Target, an integrase SAM-like N-terminal domain-containing protein from bacteria: MSKNIYRGPFKDNLQSYIELKRAVGYKFDTEESNLERFDRFMLQKHPEATALTKEIVLDWCNKKTYEARANQLCRASLIRQFGKYLDSIGIEAYVIPKGYYESFLFRTKRFSSGLEQDISPFA

Starting nanobody (both chains numbered sequentially): EVQLVESGGGLVQTGDSLRLSCAASGSTVSSGIMAWFRQAPGKQRELVARVKSNGDTGYADFAKVRFTISRDTAKQTVYLQMSSLRPEDTAVYYCAVFTSSGAYWGQGTQVTVSS

In silico complex, binder last:
Amino acid sequence: MSKNIYRGPFKDNLQSYIELKRAVGYKFDTEESNLERFDRFMLQKHPEATALTKEIVLDWCNKKTYEARANQLCRASLIRQFGKYLDSIGIEAYVIPKGYYESFLFRTKRFSSGLEQDISPFA
Amino acid sequence: EVQLVESGGGLVQTGDSLRLSCAASGSTVSSGIMAWFRQAPGKQRELVARVKSNGDTGYADFAKVRFTISRDTAKQTVYLQMSSLRPEDTAVYYCAVFTSSGAYWGQGTQVTVSS
């Protein structure tokens, strides 16, 4: 098992989530790096959080300056899946709806990690 | 802290059935996910099955037909009923619990299926 690199309020849950994903065969390297950025965001802005609230999720997902829409969608998909994990282990979590940042008129390809469908045995 | 004790492994013949048990202790277990993983010699550990606190189950493709996971919330125990065992099922089987306080793993129980 990798040693825990996370420092924020969800550090143990982030570690266990990644352990679970890797135990079922995902490489999860890009996702680990993105979750590290989420961890720093939480440490800086919400260090005492005990729940993944709607306010926190939307603050995390807000489009960054110079960020491509595809990167924003990737960050939203990642936190949606982490939110599902937290909910399944008894931690209050807002699960952002699939497609929240998509519209009929906005034709972007979904992130290629395979997270478009919720087919994981743990989803 | 969560502690896990697996039992039920052993040496069996092809076609036999075997039931694994894992008793868990700890206050966060009741809301957690309980799961079975296995690791054969020289292979990566892989999920066999998991069960959420609401009873929702999930299985790896190789396990969907032959294995059944179940959970006794009163005893904080998870079971894996394995039927029609094959030599390729030979592995150390690990109980795991994913809770709000972290992930916990048992020491493993050996299952050996002879031809």
């Amino acid at each position: 098992m990798s040693k825990n690199i996370y420092r924020g309020p969800f550090k143990d849950n982030l570690q266990s989530y990644i352990e679970l994903k890797r135990a079922v065969g995902y490489k999860f390297d890009t996702e680990e790096s993105n979750l590290e950025r989420f961890d720093r965001f939480m440490l800086q802005k919400h260090p005492e959080a005990t729940a993944l609230t709607k306010e926190i999720v939307l603050d995390w997902c807000n489009k960054k300056t110079y960020e491509a829409r595809a990167n924003q969608l990737c960050r939203a998909s990642l936190i949606r899946q982490f939110g599902k994990y937290l909910d399944s282990i008894g931690i209050e979590a807002y699960v952002i709806p699939k497609g929240y940042y998509e519209s009929f008129l906005f034709r972007t390809k979904r992130f290629s990690s395979g997270l478009e469908q919720d087919i994981s045995p743990f989803a | 802290e969560v502690q896990l004790v697996e039992s039920g492994g052993g040496l069996v013949q092809t076609g036999d059935s075997l039931r694994l048990s894992c008793a868990a202790s700890g206050s966060t277990v009741s809301s957690g996910i309980m799961a079975w993983f296995r690791q054969a010699p020289g292979k990566q550990r892989e999920l066999v099955a998991r069960v959420k606190s609401n009873g929702d189950t999930g299985y790896a493709d190789f396990a969907k037909v032959r294995f059944t996971i179940s959970r006794d919330t009163a005893k904080q125990t998870v079971y894996l009923q394995m039927s029609s065992l094959r030599p390729e099922d030979t592995a150390v089987y690990y109980c795991a619990v994913f809770t709000s306080s972290g992930a916990y793993w048992g020491q493993g129980t050996q299952v050996t299926v002879s031809s």

Every structure and binding effect here was computed, and none was measured experimentally.

## Candidate 1: G102R

Gly102, in the binder's CDR3, grazed the target's Ser16. With G102R, computed binding went down. No reliable pose emerged, perhaps because this spot had little room for arginine.

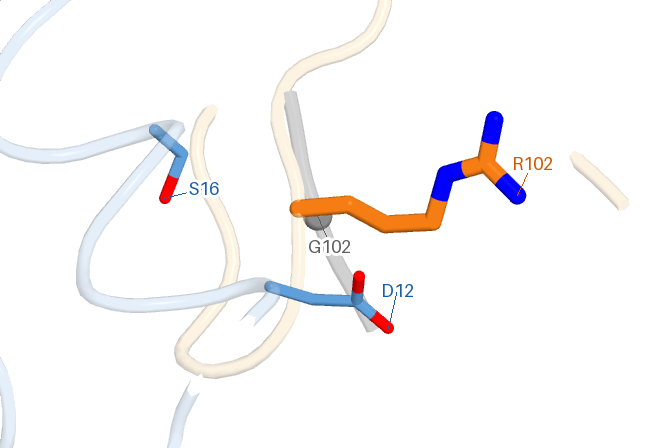
G102R overlaid on the earlier pose near target Asp12 and Ser16, with old side chains gray, new ones orange and target residues blue. Throughout, dashed lines are the polar contacts of just the one model drawn; the discussion ignores those that don't recur across predictions.

## Candidate 2: S101R

S101R replaced a CDR3 serine that brushed target Asp12. Predicted binding stayed about level. The arginine only skimmed target Asp12 and Asn13, forming no salt bridge despite the nearby acid.

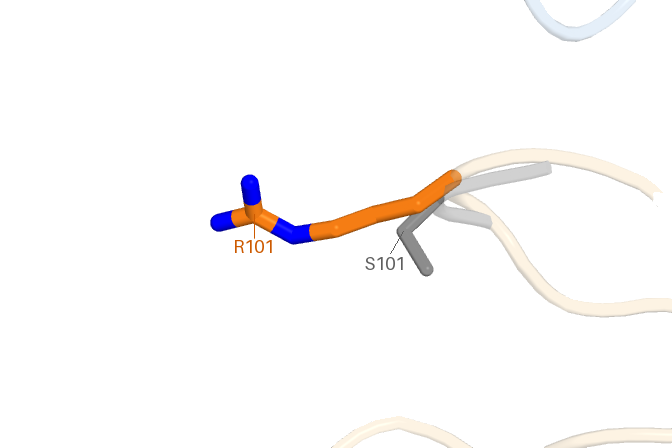
S101R, with no target residue close enough to draw.

## Candidate 3: R50Y and F98I

In CDR2, Arg50 lay against target Pro121 and hydrogen-bonded to its backbone; in CDR3, Phe98 rested on target Leu20. Together, R50Y and F98I weakened the modelled interaction. The pose was uncertain, and either a lost hydrogen bond or poorer packing could have been responsible.

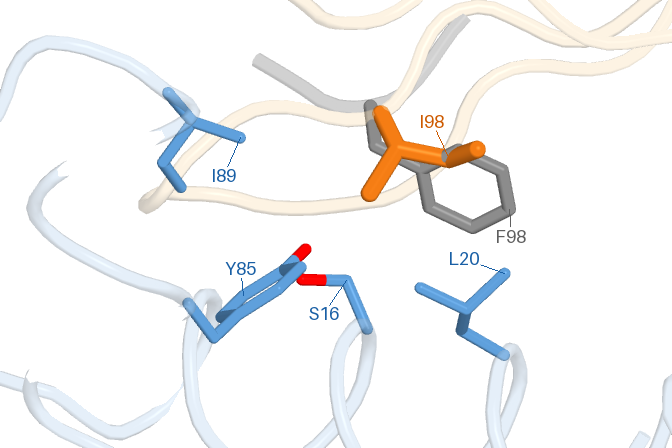
F98I overlaid on the earlier pose near target Leu20, Tyr85 and Ile89.

## Candidate 4: I33G

I33G removed a CDR1 side chain that sat against target Ser88 and Ile89. This was predicted to diminish binding. The model found no dependable placement, probably because glycine left that patch uncovered.

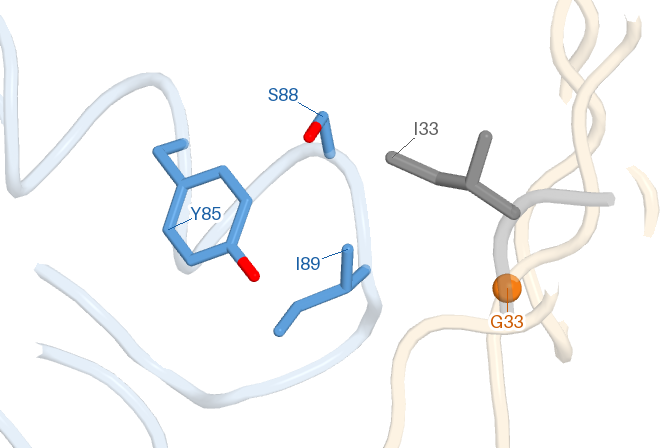
I33G near target Tyr85, Ser88 and Ile89.

## Candidate 5: S100N

Ser100 in CDR3 hydrogen-bonded through its backbone to target Asn13 and leaned on target Ile91. Computed binding fell with S100N, leaving no trustworthy pose. Asparagine has the same backbone, so the original contacts did not explain the loss.

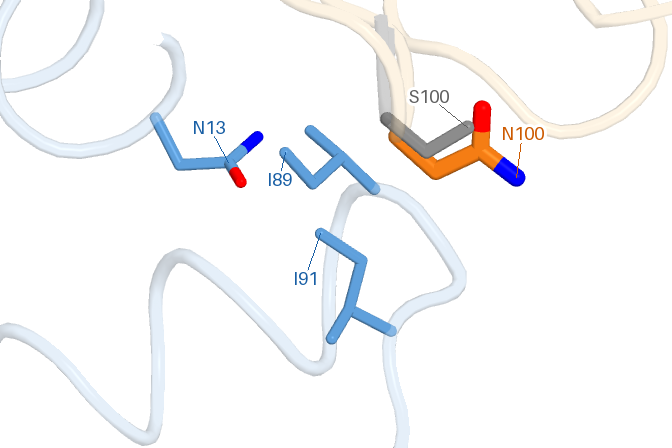
S100N near target Asn13, Ile89 and Ile91.

## Candidate 6: F98M

F98M exchanged the ring on target Leu20 for a flexible, nonpolar chain. The modelled interaction got weaker. No clear pose remained, suggesting that hydrophobicity alone could not substitute for a broad, rigid ring.

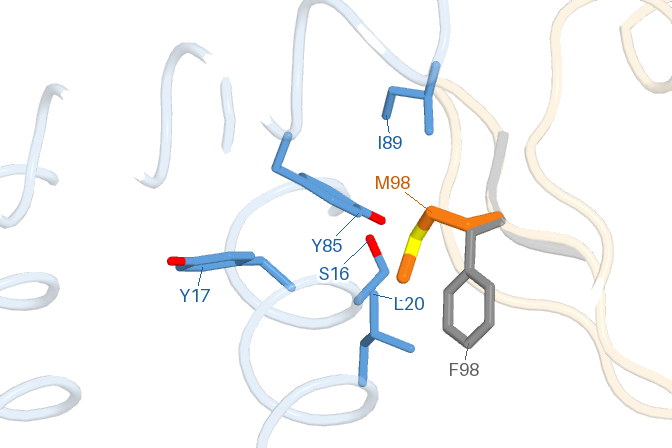
F98M overlaid on the earlier pose near target Tyr17, Leu20 and Tyr85.

## Candidate 7: G32S, F98A and S101A

These mutations altered CDR1's Gly32, which had no stable target contact, Phe98 on target Leu20, and Ser101 beside target Asp12. The combination was predicted to diminish binding, and its placement was unresolved. Losing the ring was a plausible cause, though the mutations were not separated.

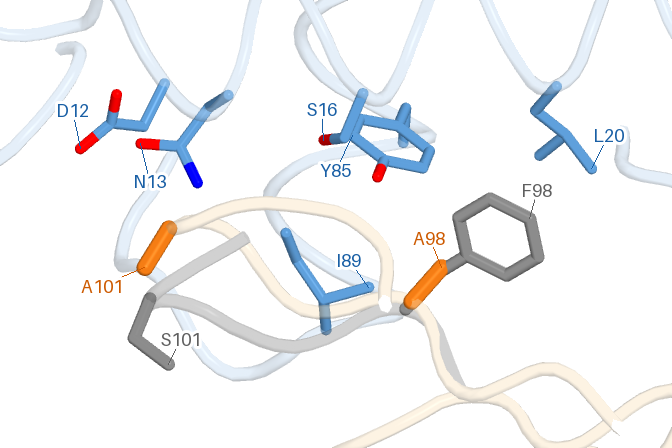
F98A and S101A overlaid on the earlier pose near target Asp12, Asn13 and Leu20.

## Candidate 8: R50K, K52S and S100A

Arg50 engaged target Pro121, its CDR2 neighbour Lys52 lay against target Ser88, and Ser100 met target Asn13 and Ile91. With all three replaced, computed binding dropped. No convincing pose appeared. Lysine kept arginine's charge but not its hydrogen-bonding geometry, one of several possible explanations.

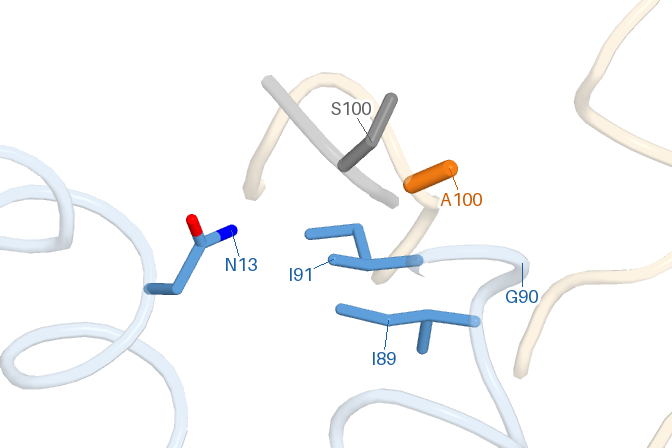
S100A near target Asn13, Ile89 and Ile91.

## Candidate 9: S31T and S100T

Both mutations added a methyl group: to CDR1's Ser31, which skimmed target Ser88, Ile89 and Gly90, and to Ser100, at target Asn13 and Ile91. The modelled interaction was essentially unchanged.

Thr31 grazed Ser88 and Ile89, and Thr100 preserved serine's contacts. Binder Arg50 and Lys52 gained hydrogen bonds to the backbone of target Phe122 and Ala123, respectively, without evident benefit. The starting design remained the running best.

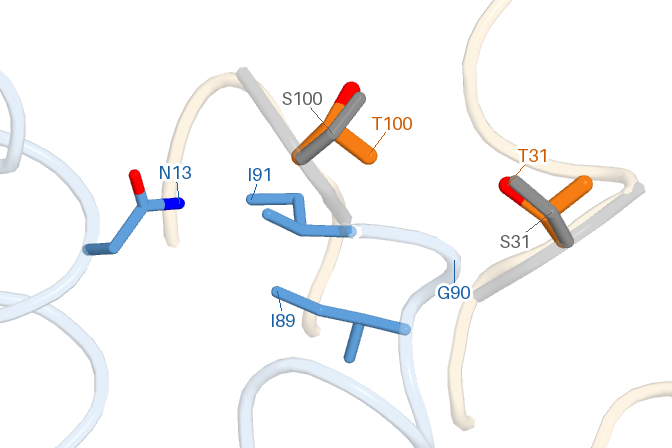
S100T and S31T near target Asn13, Ile89 and Ile91.

## Candidate 10: F98L

F98L put leucine in place of the ring resting on target Leu20. Computed binding went down, with no settled pose. Leucine, like methionine, may have covered too little of this nonpolar surface.

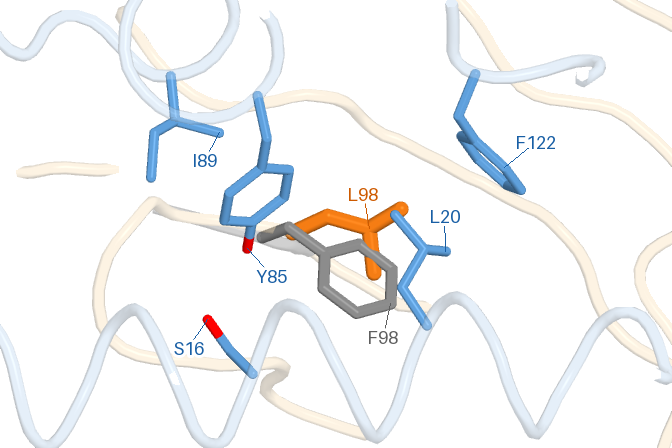
F98L overlaid on the earlier pose near target Leu20, Tyr85 and Phe122.

## Candidate 11: R50K and S100F

This pair changed Arg50, bonded to target Pro121, and Ser100, next to target Asn13 and Ile91. A weaker modelled interaction resulted, and the pose was unreliable. Lysine may have served the backbone poorly, or the rigid ring may have fitted badly.

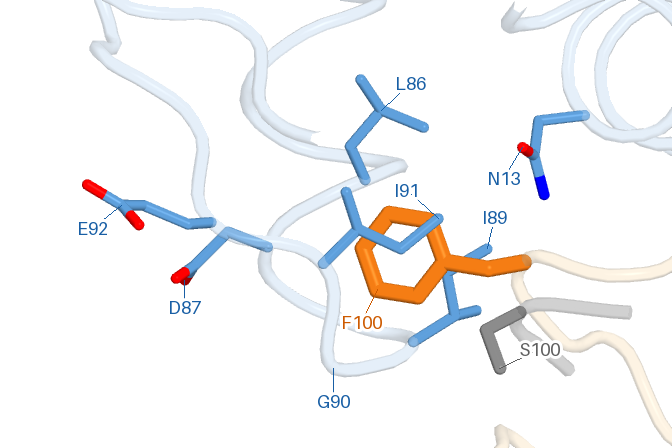
S100F overlaid on the earlier pose near target Asn13, Ile89 and Ile91.

## Candidate 12: S101N

S101N revisited the serine lightly touching target Asp12. It was predicted to diminish binding and gave no secure placement. Since the larger arginine had been tolerated, crowding seemed unlikely, and the contacts offered no explanation.

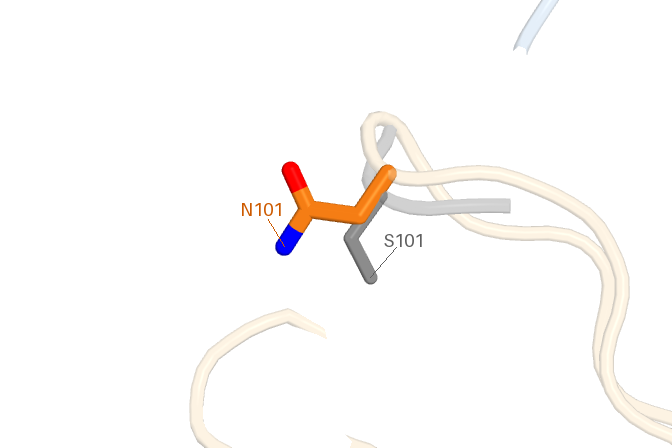
S101N, with no target residue within drawing range.

## Candidate 13: A103V

Ala103 in CDR3 sat against target Ser16. After A103V, computed binding declined and the pose became doubtful. Branched valine was probably too bulky so near the target's helix.

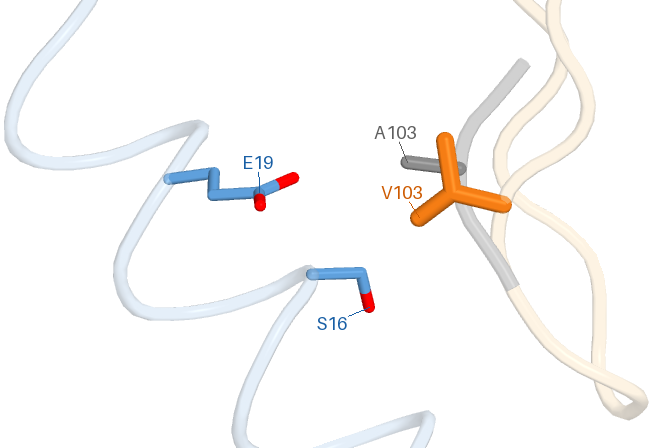
A103V near target Ser16 and Glu19.

## Candidate 14: S53A, S100R and S101R

Ser53 in CDR2 had no lasting target contact, Ser100 met target Asn13 and Ile91, and Ser101 brushed target Asp12. With these three mutations, the modelled interaction got stronger, and the candidate became the running best.

Ala53 still made no steady contact, Arg100 kept the Asn13 backbone-mediated bond and Ile91 packing, and Arg101 skimmed Asp12 and Asn13. These contacts did not explain the gain. S101R alone had been neutral, pointing to the other mutations or the combination.

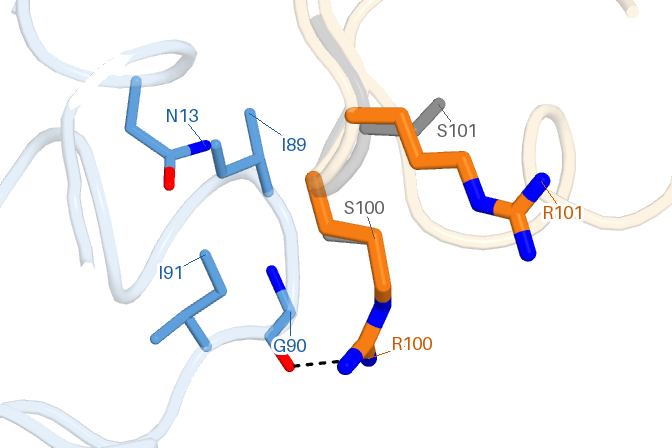
S100R and S101R near target Asn13, Ile89 and Ile91.

## Candidate 15: Y59I and A103G

In the running best, CDR2's Tyr59 grazed target Pro121, and Ala103 lightly touched target Ser16 and Glu19. Y59I with A103G was predicted to boost binding, and both were carried forward.

Ile59 had no steady contact, while Gly103 brushed Ser16. Binder framework Gln44 now met target Gly25 and Phe98 reached target Tyr85, although framework Phe37 left target Ala23. Smaller side chains may have let the binder settle differently, but neither mutation was tested alone.

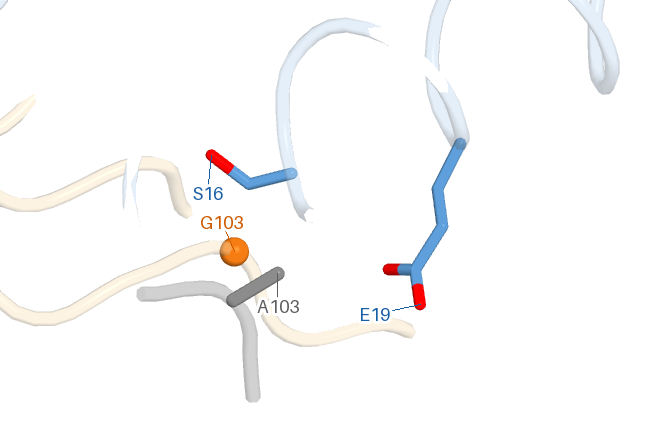
A103G near target Ser16 and Glu19.

## Candidate 16: S31Y and G103N

These mutations enlarged Ser31, just touching target Ile89, and Gly103, just touching target Ser16. Computed binding went down sharply, and no credible pose was found. Crowding at 103 would fit the valine result, though tyrosine could also have interfered.

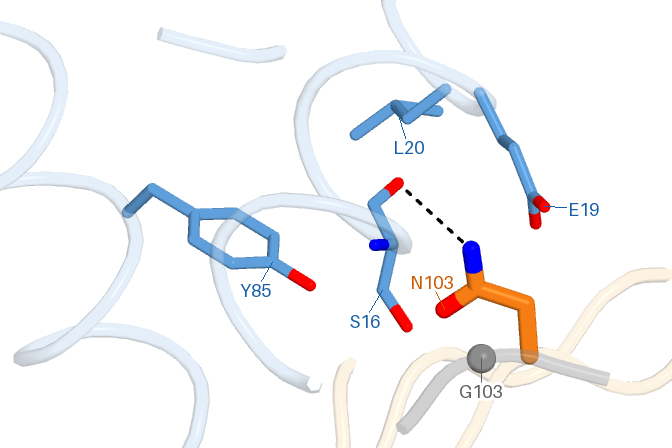
G103N near target Ser16, Glu19 and Leu20.

## Candidate 17: I33K, R101W and G103F

Ile33 now lay against target Ser88, Ile89 and Phe122, while Arg101 and Gly103 grazed target Asp12 and Ser16, respectively. Replacing all three made the modelled interaction much weaker. The placement was uncertain. A charge on a largely nonpolar patch and bulk at 103 were both plausible causes, and tryptophan's share was unknown.

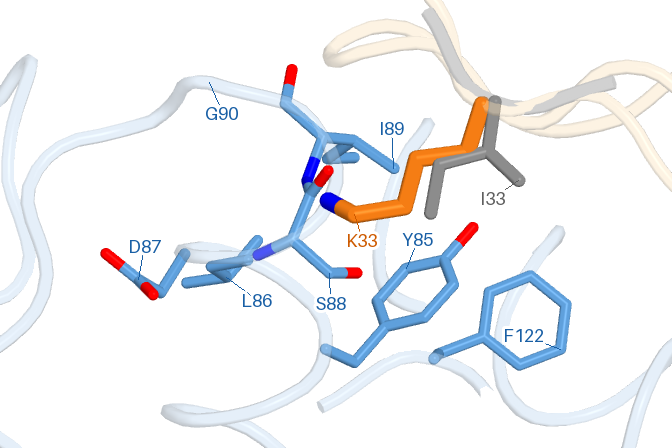
I33K overlaid on the earlier pose near target Ser88, Ile89 and Phe122.

## Candidate 18: I33L

I33L moved the branch point of the side chain contacting target Ser88, Ile89 and Phe122. Computed binding went up greatly, giving a new running best.

Leu33 kept those partners. Binder Ala53 now rested on target Ile89 and formed a backbone-to-backbone hydrogen bond with target Ser88. Binder Gln44 reached target Val24, while Phe98 lost a contact with target Phe122. Leucine's shape probably let CDR2 sit closer to the target.

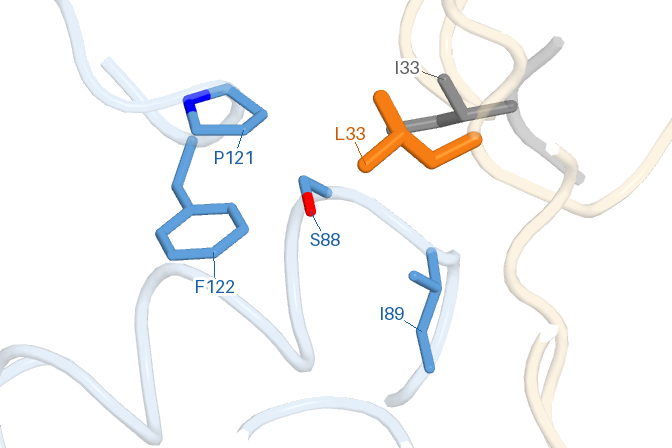
I33L near target Ser88, Ile89, Pro121 and Phe122.

## What the predictions favored

Candidate 18 was the best overall, with a confidently modelled interface and predicted binding far above the start. It carried I33L, S53A, Y59I, S100R, S101R and A103G.

Final sequence: EVQLVESGGGLVQTGDSLRLSCAASGSTVSSGLMAWFRQAPGKQRELVARVKANGDTGIADFAKVRFTISRDTAKQTVYLQMSSLRPEDTAVYYCAVFTRRGGYWGQGTQVTVSS

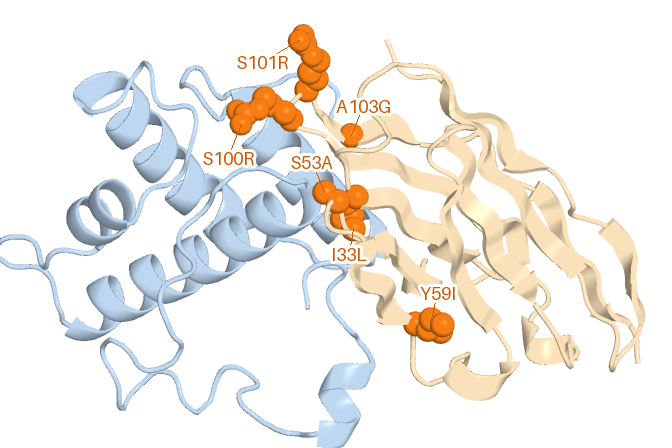
The final complex, with the target pale blue, the binder pale orange and side chains differing from the start as orange spheres.

The predictions favored well-shaped nonpolar packing: binder Leu33 on target Ser88, Ile89 and Phe122, and the Phe98 ring on target Leu20 and Tyr85. Framework Phe37, Gln44, Leu47 and Trp105, never mutated, covered target Leu20, Ala23 to Gly25, and Pro121.

Polar contacts relied heavily on backbone atoms. Binder Arg50 and Lys52 bonded to the backbone of the target's Pro121 to Ala123 tail, and Ala53 paired with target Ser88. The backbones of binder Thr99 and Arg100 held target Asn13, with Arg100 also contacting target Ile91 and bonding to the backbone of target Thr50. Position 100 accommodated serine, threonine or arginine.

The predictions favored keeping binder positions 102 and 103 small near target Ser16. They argued against glycine at 33, nonaromatic replacements at 98, and asparagine at 100 or 101. Lysine at 33 and replacements of Arg50 or Lys52 also looked unfavorable, though these were tried only in combinations.